The target is the putative triphosphatase YjbK from Bacillus subtilis.

Target sequence: MSQEIEIEFKNMLTKQEFKNIASALQLTEKDFTDQKNHYFDTDSFALKQKHAALRIRRKNGKYVLTLKEPADVGLLETHQQLSEVSDLAGFSVPEGPVKDQLHKLQIDTDAIQYFGSLATNRAEKETEKGLIVLDHSRYLNKEDYEIEFEAADWHEGRQAFEKLLQQFSIPQRETKNKILRFYEEKRKSI

Starting minibinder: MPDVQLRVTQSGNRATVTLEVSPRTPEALEALDRMIVKARGIIAEAEALGYDVGVKAVVFDGGSTPERYRAAQARPREAFGPYLEEFQ

Folding the sequences together gives this model.
Amino acid sequence: MSQEIEIEFKNMLTKQEFKNIASALQLTEKDFTDQKNHYFDTDSFALKQKHAALRIRRKNGKYVLTLKEPADVGLLETHQQLSEVSDLAGFSVPEGPVKDQLHKLQIDTDAIQYFGSLATNRAEKETEKGLIVLDHSRYLNKEDYEIEFEAADWHEGRQAFEKLLQQFSIPQRETKNKILRFYEEKRKSI
Amino acid sequence: MPDVQLRVTQSGNRATVTLEVSPRTPEALEALDRMIVKARGIIAEAEALGYDVGVKAVVFDGGSTPERYRAAQARPREAFGPYLEEFQ
Repeated sequence: MSQEIEIEFKNMLTKQEFKNIASALQLTEKDFTDQKNHYFDTDSFALKQKHAALRIRRKNGKYVLTLKEPADVGLLETHQQLSEVSDLAGFSVPEGPVKDQLHKLQIDTDAIQYFGSLATNRAEKETEKGLIVLDHSRYLNKEDYEIEFEAADWHEGRQAFEKLLQQFSIPQRETKNKILRFYEEKRKSI
Repeated sequence: MPDVQLRVTQSGNRATVTLEVSPRTPEALEALDRMIVKARGIIAEAEALGYDVGVKAVVFDGGSTPERYRAAQARPREAFGPYLEEFQ
């Protein structure tokens, strides 16, 4: 039996703020790791309408197809490792558990197509007060920057994060999830 | 993936408390109860500081009995009903 507590604080950054923090932490290009998520839906956003999402994630050279969907209680994730991904635009959902689950949702799997990628270039820096995470995200025709701070305690972590933002003259900014920012941008380009 | 995870995400004036549980064992339910107590403390402090607070509960059914699964669902509903935005 295992348990975990994860406490995080987020703030959107300007490009200059991102550069200032990265420089102060002595982070260079080699300290950043790429992760890419490729998203799929129908032209009518049939999956989004059912509060579901279909993606291929590439991380550390591995490709996993994932369908996320609501269940009666909670979230159902169906994972399928892919052996190869050669052409996103021509991608067809392969035979397997993901396709089976899409059929149960009454999704026309032949209508599913690639509609965009969300690339994140991430660096992490451990500090005495917690873990600083810097994300540079690129998706569709947009890019943005964010800082995350992971702490062991909410009260102390909040105070540490506020001091960090003040140190770099960064105002507090509400930060939407990366996938939400991606979908909002996709909606604009229709 | 842990049997029970409490995640708190804060940005701007918003704090989101997410409980995720895979109730594979009766001990996972006891851990869930302890996490609920901790979540209540964080929610109370965040509200006192003026944050807008929401709660999400996610219960995974893999490796559980039907009775334990239902018990894991009921606990967040009872504890956080006014705050729950949706089960995911």

Every structure and outcome described here is a computational prediction, not a measurement.

The first trial puts lysine in place of Gln5 on the binder's first strand, where the glutamine rests against target Glu4 and hydrogen-bonds to Glu6. The substitution is expected to help, and this design becomes the incumbent, the best so far and the base for further changes. Lys5 touches both glutamates and forms a salt bridge with Glu6, so a positive charge probably suits this acidic patch.

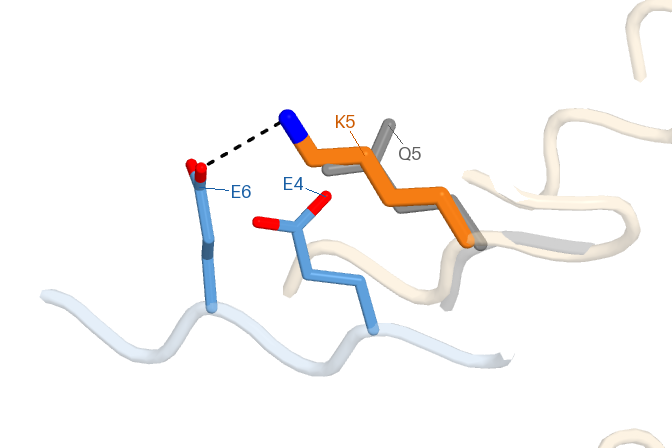
Lysine (orange) in place of Gln5 (gray, overlaid from the old binder), with target Glu4 and Glu6 in blue. These views use one predicted model apiece and draw its polar contacts as dashes; the text counts only contacts that most of the models share.

Next door comes lysine in place of Leu6, whose backbone hydrogen-bonds to those of target Glu4 and Glu6. This is expected to hurt badly. No reliable bound arrangement emerges, so any explanation is tentative, but neighboring strand residues point opposite ways, and this charge may land among nonpolar side chains near target Ile5.

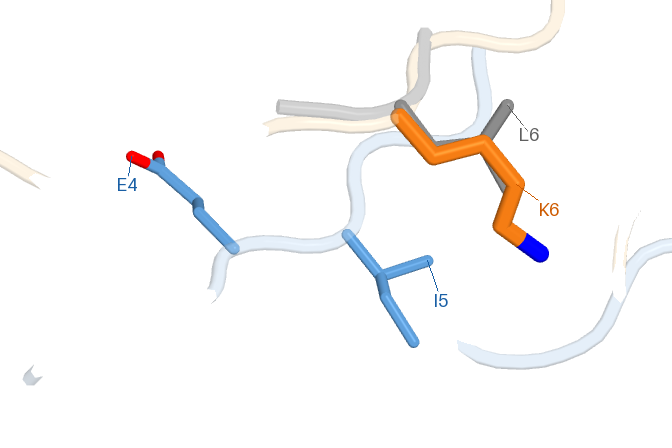
Lysine in place of Leu6, old binder overlaid, with target Glu4 and Ile5.

The third trial pairs tyrosine in place of Ser11 with alanine in place of Glu45. The serine touches target Lys10, Glu174 and Thr175, hydrogen-bonding to Thr175's backbone; the glutamate, on the first helix, meets target Trp154, His155 and Arg158. Together they are expected to hurt greatly. Tyr11 loses the hydrogen bond, while Ala45 keeps only Trp154, giving up a hydrogen bond to His155 and a salt bridge with Arg158. Either substitution could be responsible.

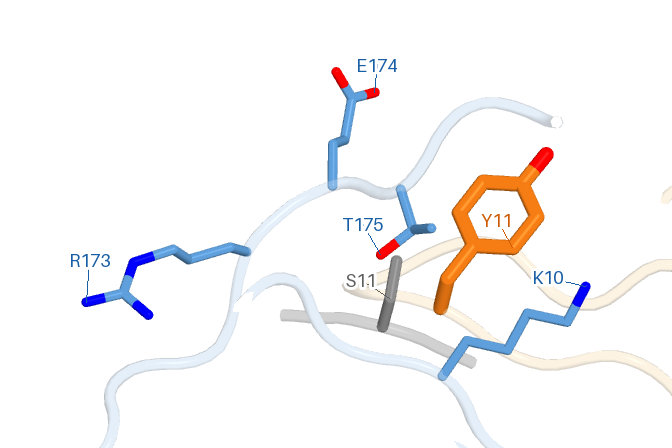
Tyrosine in place of Ser11, with target Lys10, Arg173, Glu174 and Thr175.

On the third strand, lysine goes in place of Phe60, which lies against target Gly74. Little change is expected, and the incumbent stays. Lys60 touches target Val73 instead, apparently an even trade of loop contacts.

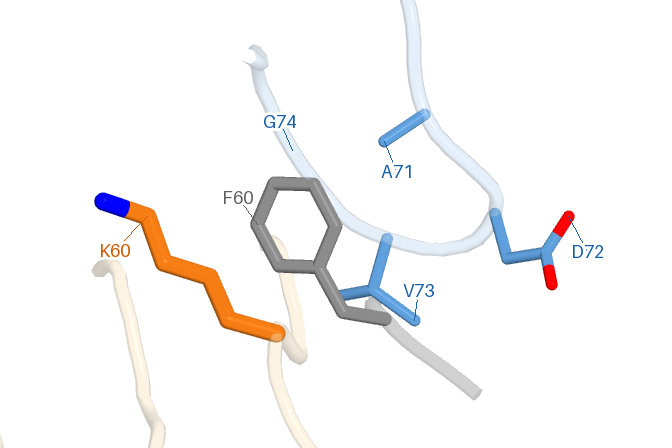
Lysine in place of Phe60, beside target Ala71 through Gly74.

Aspartate in place of Glu45 shortens the side chain that reaches target Trp154, His155 and Arg158. It comes with alanine in place of Asp61, a loop residue with no lasting target contact. The pair is expected to help slightly, and both are carried forward. Asp45 holds only His155, hydrogen bond included, and Ala61 finds no steady partner, so the contacts do not explain the gain.

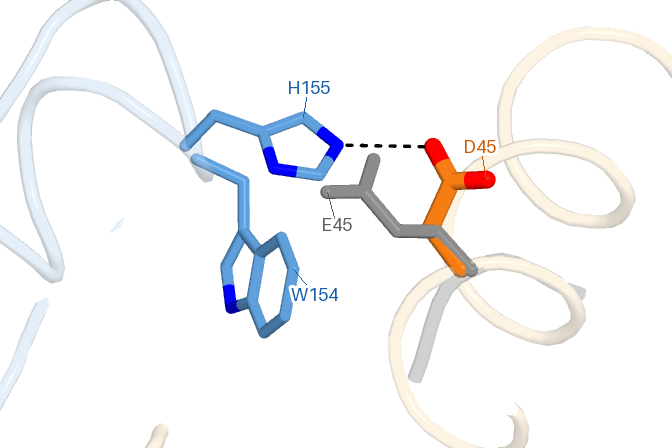
Aspartate in place of Glu45, old binder overlaid, with target Trp154 and His155.

Leucine in place of Ser11 changes only the residue that hydrogen-bonds to the backbone of target Thr175. It is expected to hurt severely. Leu11 still touches target Lys10 and Thr175 but has no hydroxyl to make that bond. Together with the tyrosine variant, this suggests the spot needs a small polar side chain.

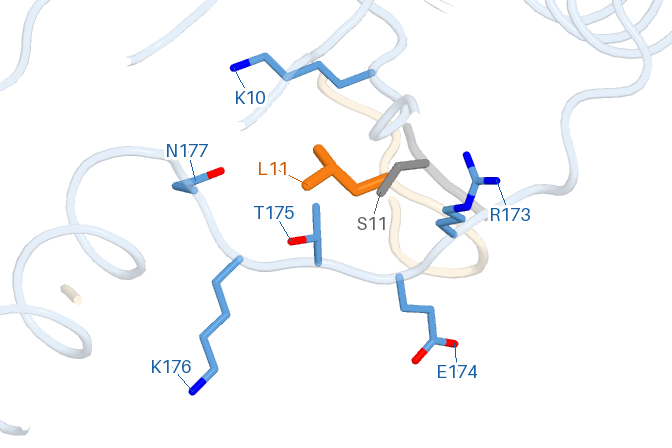
Leucine in place of Ser11, with target Lys10 and Arg173 through Asn177.

The next trial combines tyrosine in place of Ile42, which leans on target Trp154, with arginine in place of Tyr69, which grazes target Ala71. The combination is expected to help, and both join the incumbent. Tyr42 spans target Ile7 and Trp154, Arg69 only brushes target Leu76, and binder Ala57 gains a backbone hydrogen bond with target Leu75. The aromatic ring may fill a nonpolar gap, though neither substitution is tested alone.

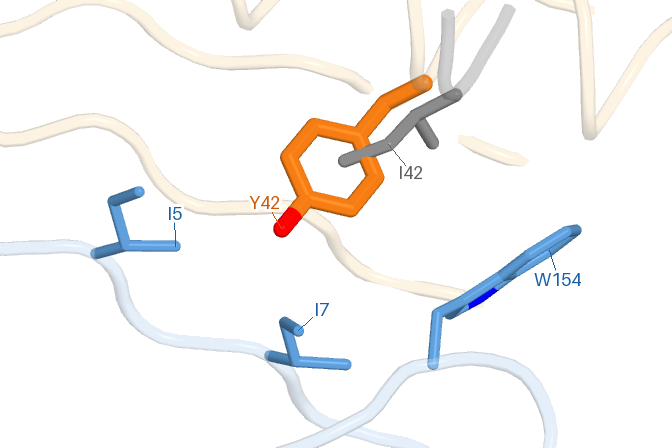
Tyrosine in place of Ile42, with target Ile5, Ile7 and Trp154.

Earlier in the first helix, tyrosine goes in place of Glu27 and arginine in place of Ala28. Both old residues touch target Met1, the alanine only faintly. These changes are expected to hurt. Both new side chains lie against Met1, but binder Pro2 loses touch with target Gln3, and binder Lys5 loses a salt bridge with target Glu4. Added bulk may disturb the neighboring strand.

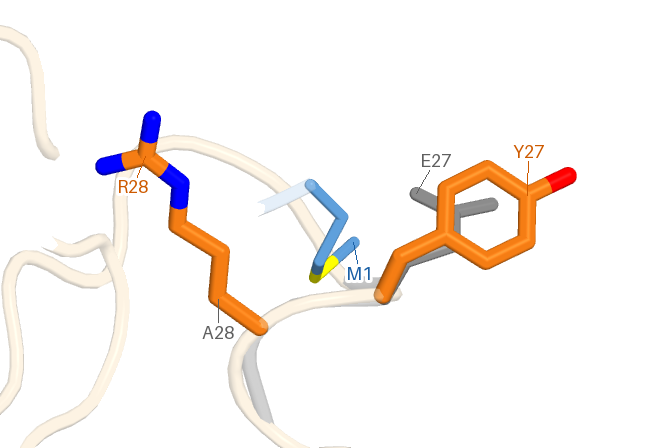
Tyrosine in place of Glu27 and arginine in place of Ala28, with target Met1.

In the second helix, asparagine in place of Gln73 shortens a residue that contacts target Ala71. Predicted binding is about the same, so the glutamine stays. Asn73 hydrogen-bonds to the backbone of target Val73, perhaps gaining little over a bond to water.

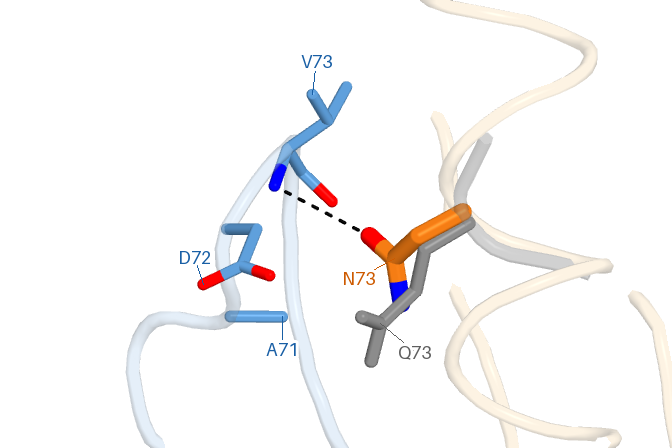
Asparagine in place of Gln73, with target Ala71, Asp72 and Val73.

Serine in place of the binder's Met1, which skims target Ser2, accompanies arginine in place of Ala57, the backbone partner of target Leu75. The pair is expected to hurt. Ser1 makes a backbone hydrogen bond to Ser2, and Arg57 keeps the Leu75 pairing while bonding to the backbone of target Val73. Binder Pro2 and Asp3 lose contacts with Ser2, which may offset those gains, but the cause is unclear.

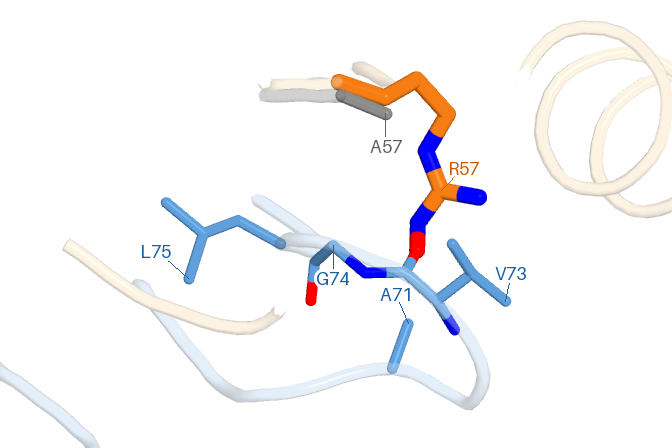
Arginine in place of Ala57, with target Ala71, Val73, Gly74 and Leu75.

Back on the first strand, leucine goes in place of Val8, whose backbone pairs with target Glu6 and Glu8. It is expected neither to help nor to hurt, and is not kept. Leu8 preserves the pairing and reaches target Trp154, while binder Gln10 and Met35 lose contacts, possibly canceling any benefit.

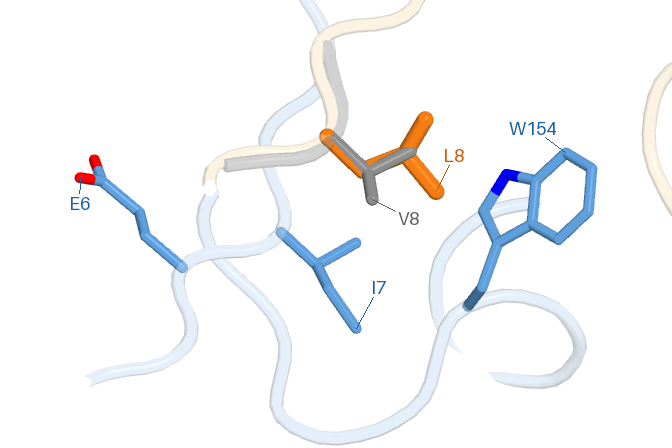
Leucine in place of Val8, with target Glu6, Ile7 and Trp154.

Two loops change together, with threonine in place of Asp3 and arginine in place of Gly12. The aspartate touches target Met1 and hydrogen-bonds to Ser2; the glycine hardly reaches target Arg173 and Glu174. No real difference is expected, and the incumbent stands. Thr3 retains the backbone pairing with Ser2, and Arg12 settles against target Gln172 and Arg173, contacts that may be too peripheral to matter.

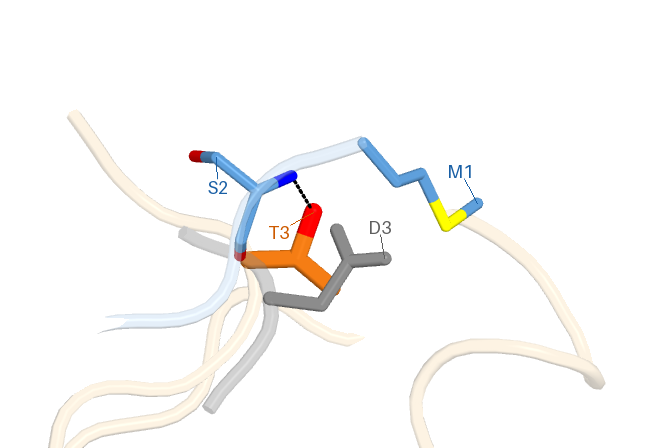
Threonine in place of Asp3, with target Met1 and Ser2.

Phenylalanine in place of Ala15 enlarges a second-strand residue that makes no consistent target contact. This is expected to help a little, and it enters the incumbent. The ring reaches target Trp154, probably extending the nonpolar cluster around it, and binder Val8 regains contact with target Ile7.

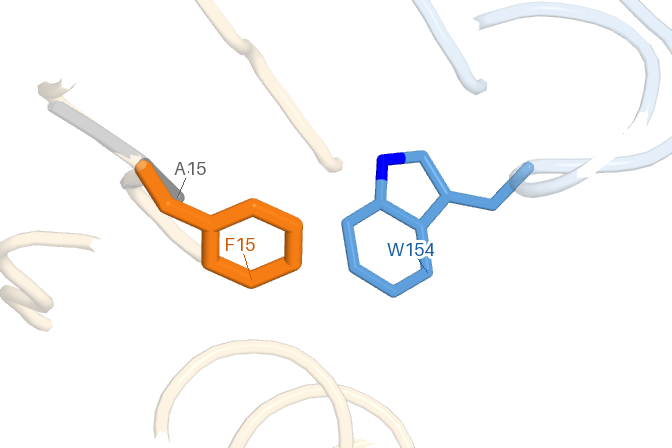
Phenylalanine in place of Ala15, with target Trp154.

Another trial puts histidine in place of Val58, which sits against target Leu75 and Glu77, and isoleucine in place of Ala61, whose backbone now pairs with Glu77. Making both is expected to hurt. His58 hydrogen-bonds to Glu77, and Ile61 adds contacts with target Leu76, Thr78 and Gln101, but binder Ser11 loses a hydrogen bond to the backbone of target Lys10. Giving up a strand-favoring valine might also cost something, though the two effects cannot be separated.

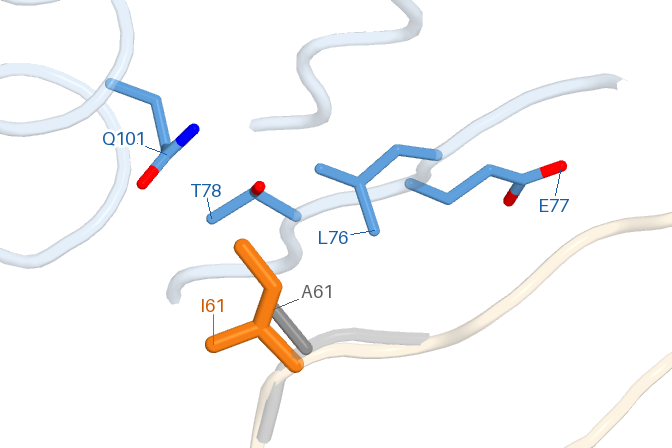
Isoleucine in place of Ala61, with target Leu76, Glu77, Thr78 and Gln101.

Isoleucine in place of Val8 alters a residue that touches target Ile7 and pairs with Glu6 and Glu8. The expected effect is neutral, so valine remains. Ile8 makes the same contacts, suggesting, as leucine did, that a somewhat larger aliphatic side chain fits.

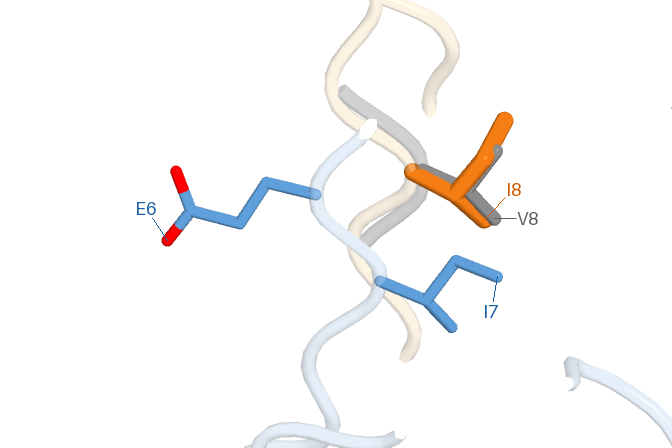
Isoleucine in place of Val8, with target Glu6 and Ile7.

The same isoleucine in place of Val8, beside target Ile7, is then joined by proline in place of Ala57, whose backbone bonds to target Leu75. This combination is expected to hurt. Ile8 keeps its contacts, but Pro57 loses the bond and merely grazes target Gly74. Since isoleucine alone is neutral, proline is the likely cause: it lacks an amide hydrogen and fits strands poorly.

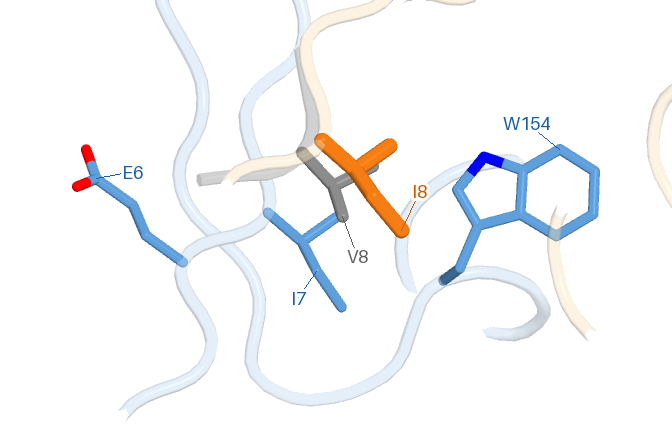
Isoleucine in place of Val8, with target Glu6, Ile7 and Trp154.

With threonine in place of Ala57, the partner of target Leu75 gets a branched side chain. Binding is expected to hold about steady, and alanine is retained. Thr57 keeps the backbone hydrogen bond, so a modest, strand-compatible residue appears acceptable.

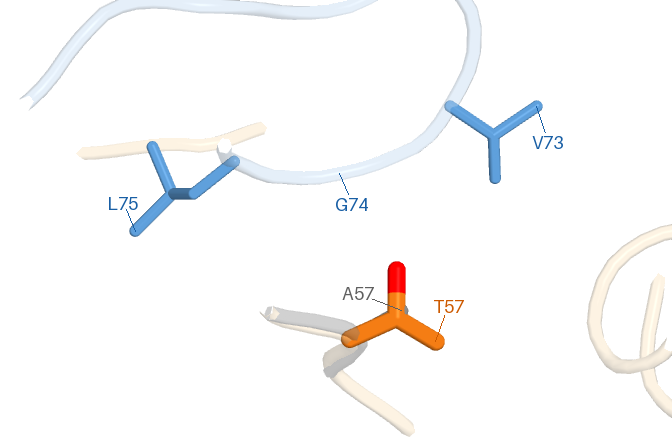
Threonine in place of Ala57, with target Val73, Gly74 and Leu75.

Leucine in place of Tyr51 changes a loop residue lying against target Trp154 and Arg158. It is expected to make little difference, and the incumbent is unchanged. Leu51 keeps Trp154 but not Arg158, which suggests that the arginine contact contributes little.

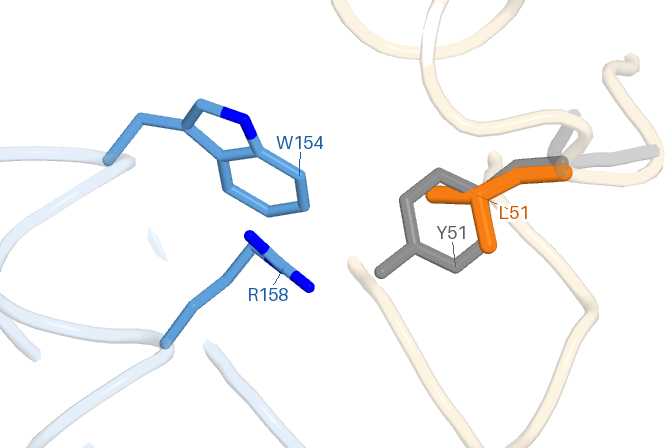
Leucine in place of Tyr51, with target Trp154 and Arg158.

The best design overall carries Lys5, Phe15, Tyr42, Asp45, Ala61 and Arg69, a set expected to help greatly relative to the start.

Final sequence: MPDVKLRVTQSGNRFTVTLEVSPRTPEALEALDRMIVKARGYIADAEALGYDVGVKAVVFAGGSTPERRRAAQARPREAFGPYLEEFQ

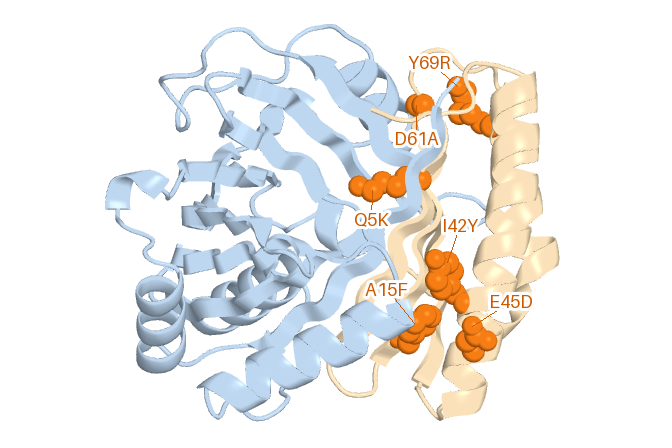
The final complex, with the target pale blue, the binder pale orange and side chains that differ from the start as orange spheres.

For this target, the predictions favor backbone pairing along two stretches: binder residues 3 to 10 with target Ser2 to Lys10, and binder residues 57 to 61 with target Leu75 and Glu77. On the binder's first strand, they favor a positive charge at position 5 facing the target's glutamates, leucine over lysine at 6, an aliphatic residue at 8 and a small hydrogen-bonding serine at 11. Around target Trp154 they favor nonpolar cover, with phenylalanine at binder position 15 and either tyrosine or leucine at 51. Binder Tyr42 and Asp45 also sit there, though each is supported only as part of a pair.

The predictions argue against lysine at binder position 6, bulk at 11 and proline at 57. Less certainly, since the substitutions come in pairs, they disfavor large replacements at 27 and 28 or at 57, 58 and 61, where added contacts do not bring better predicted binding.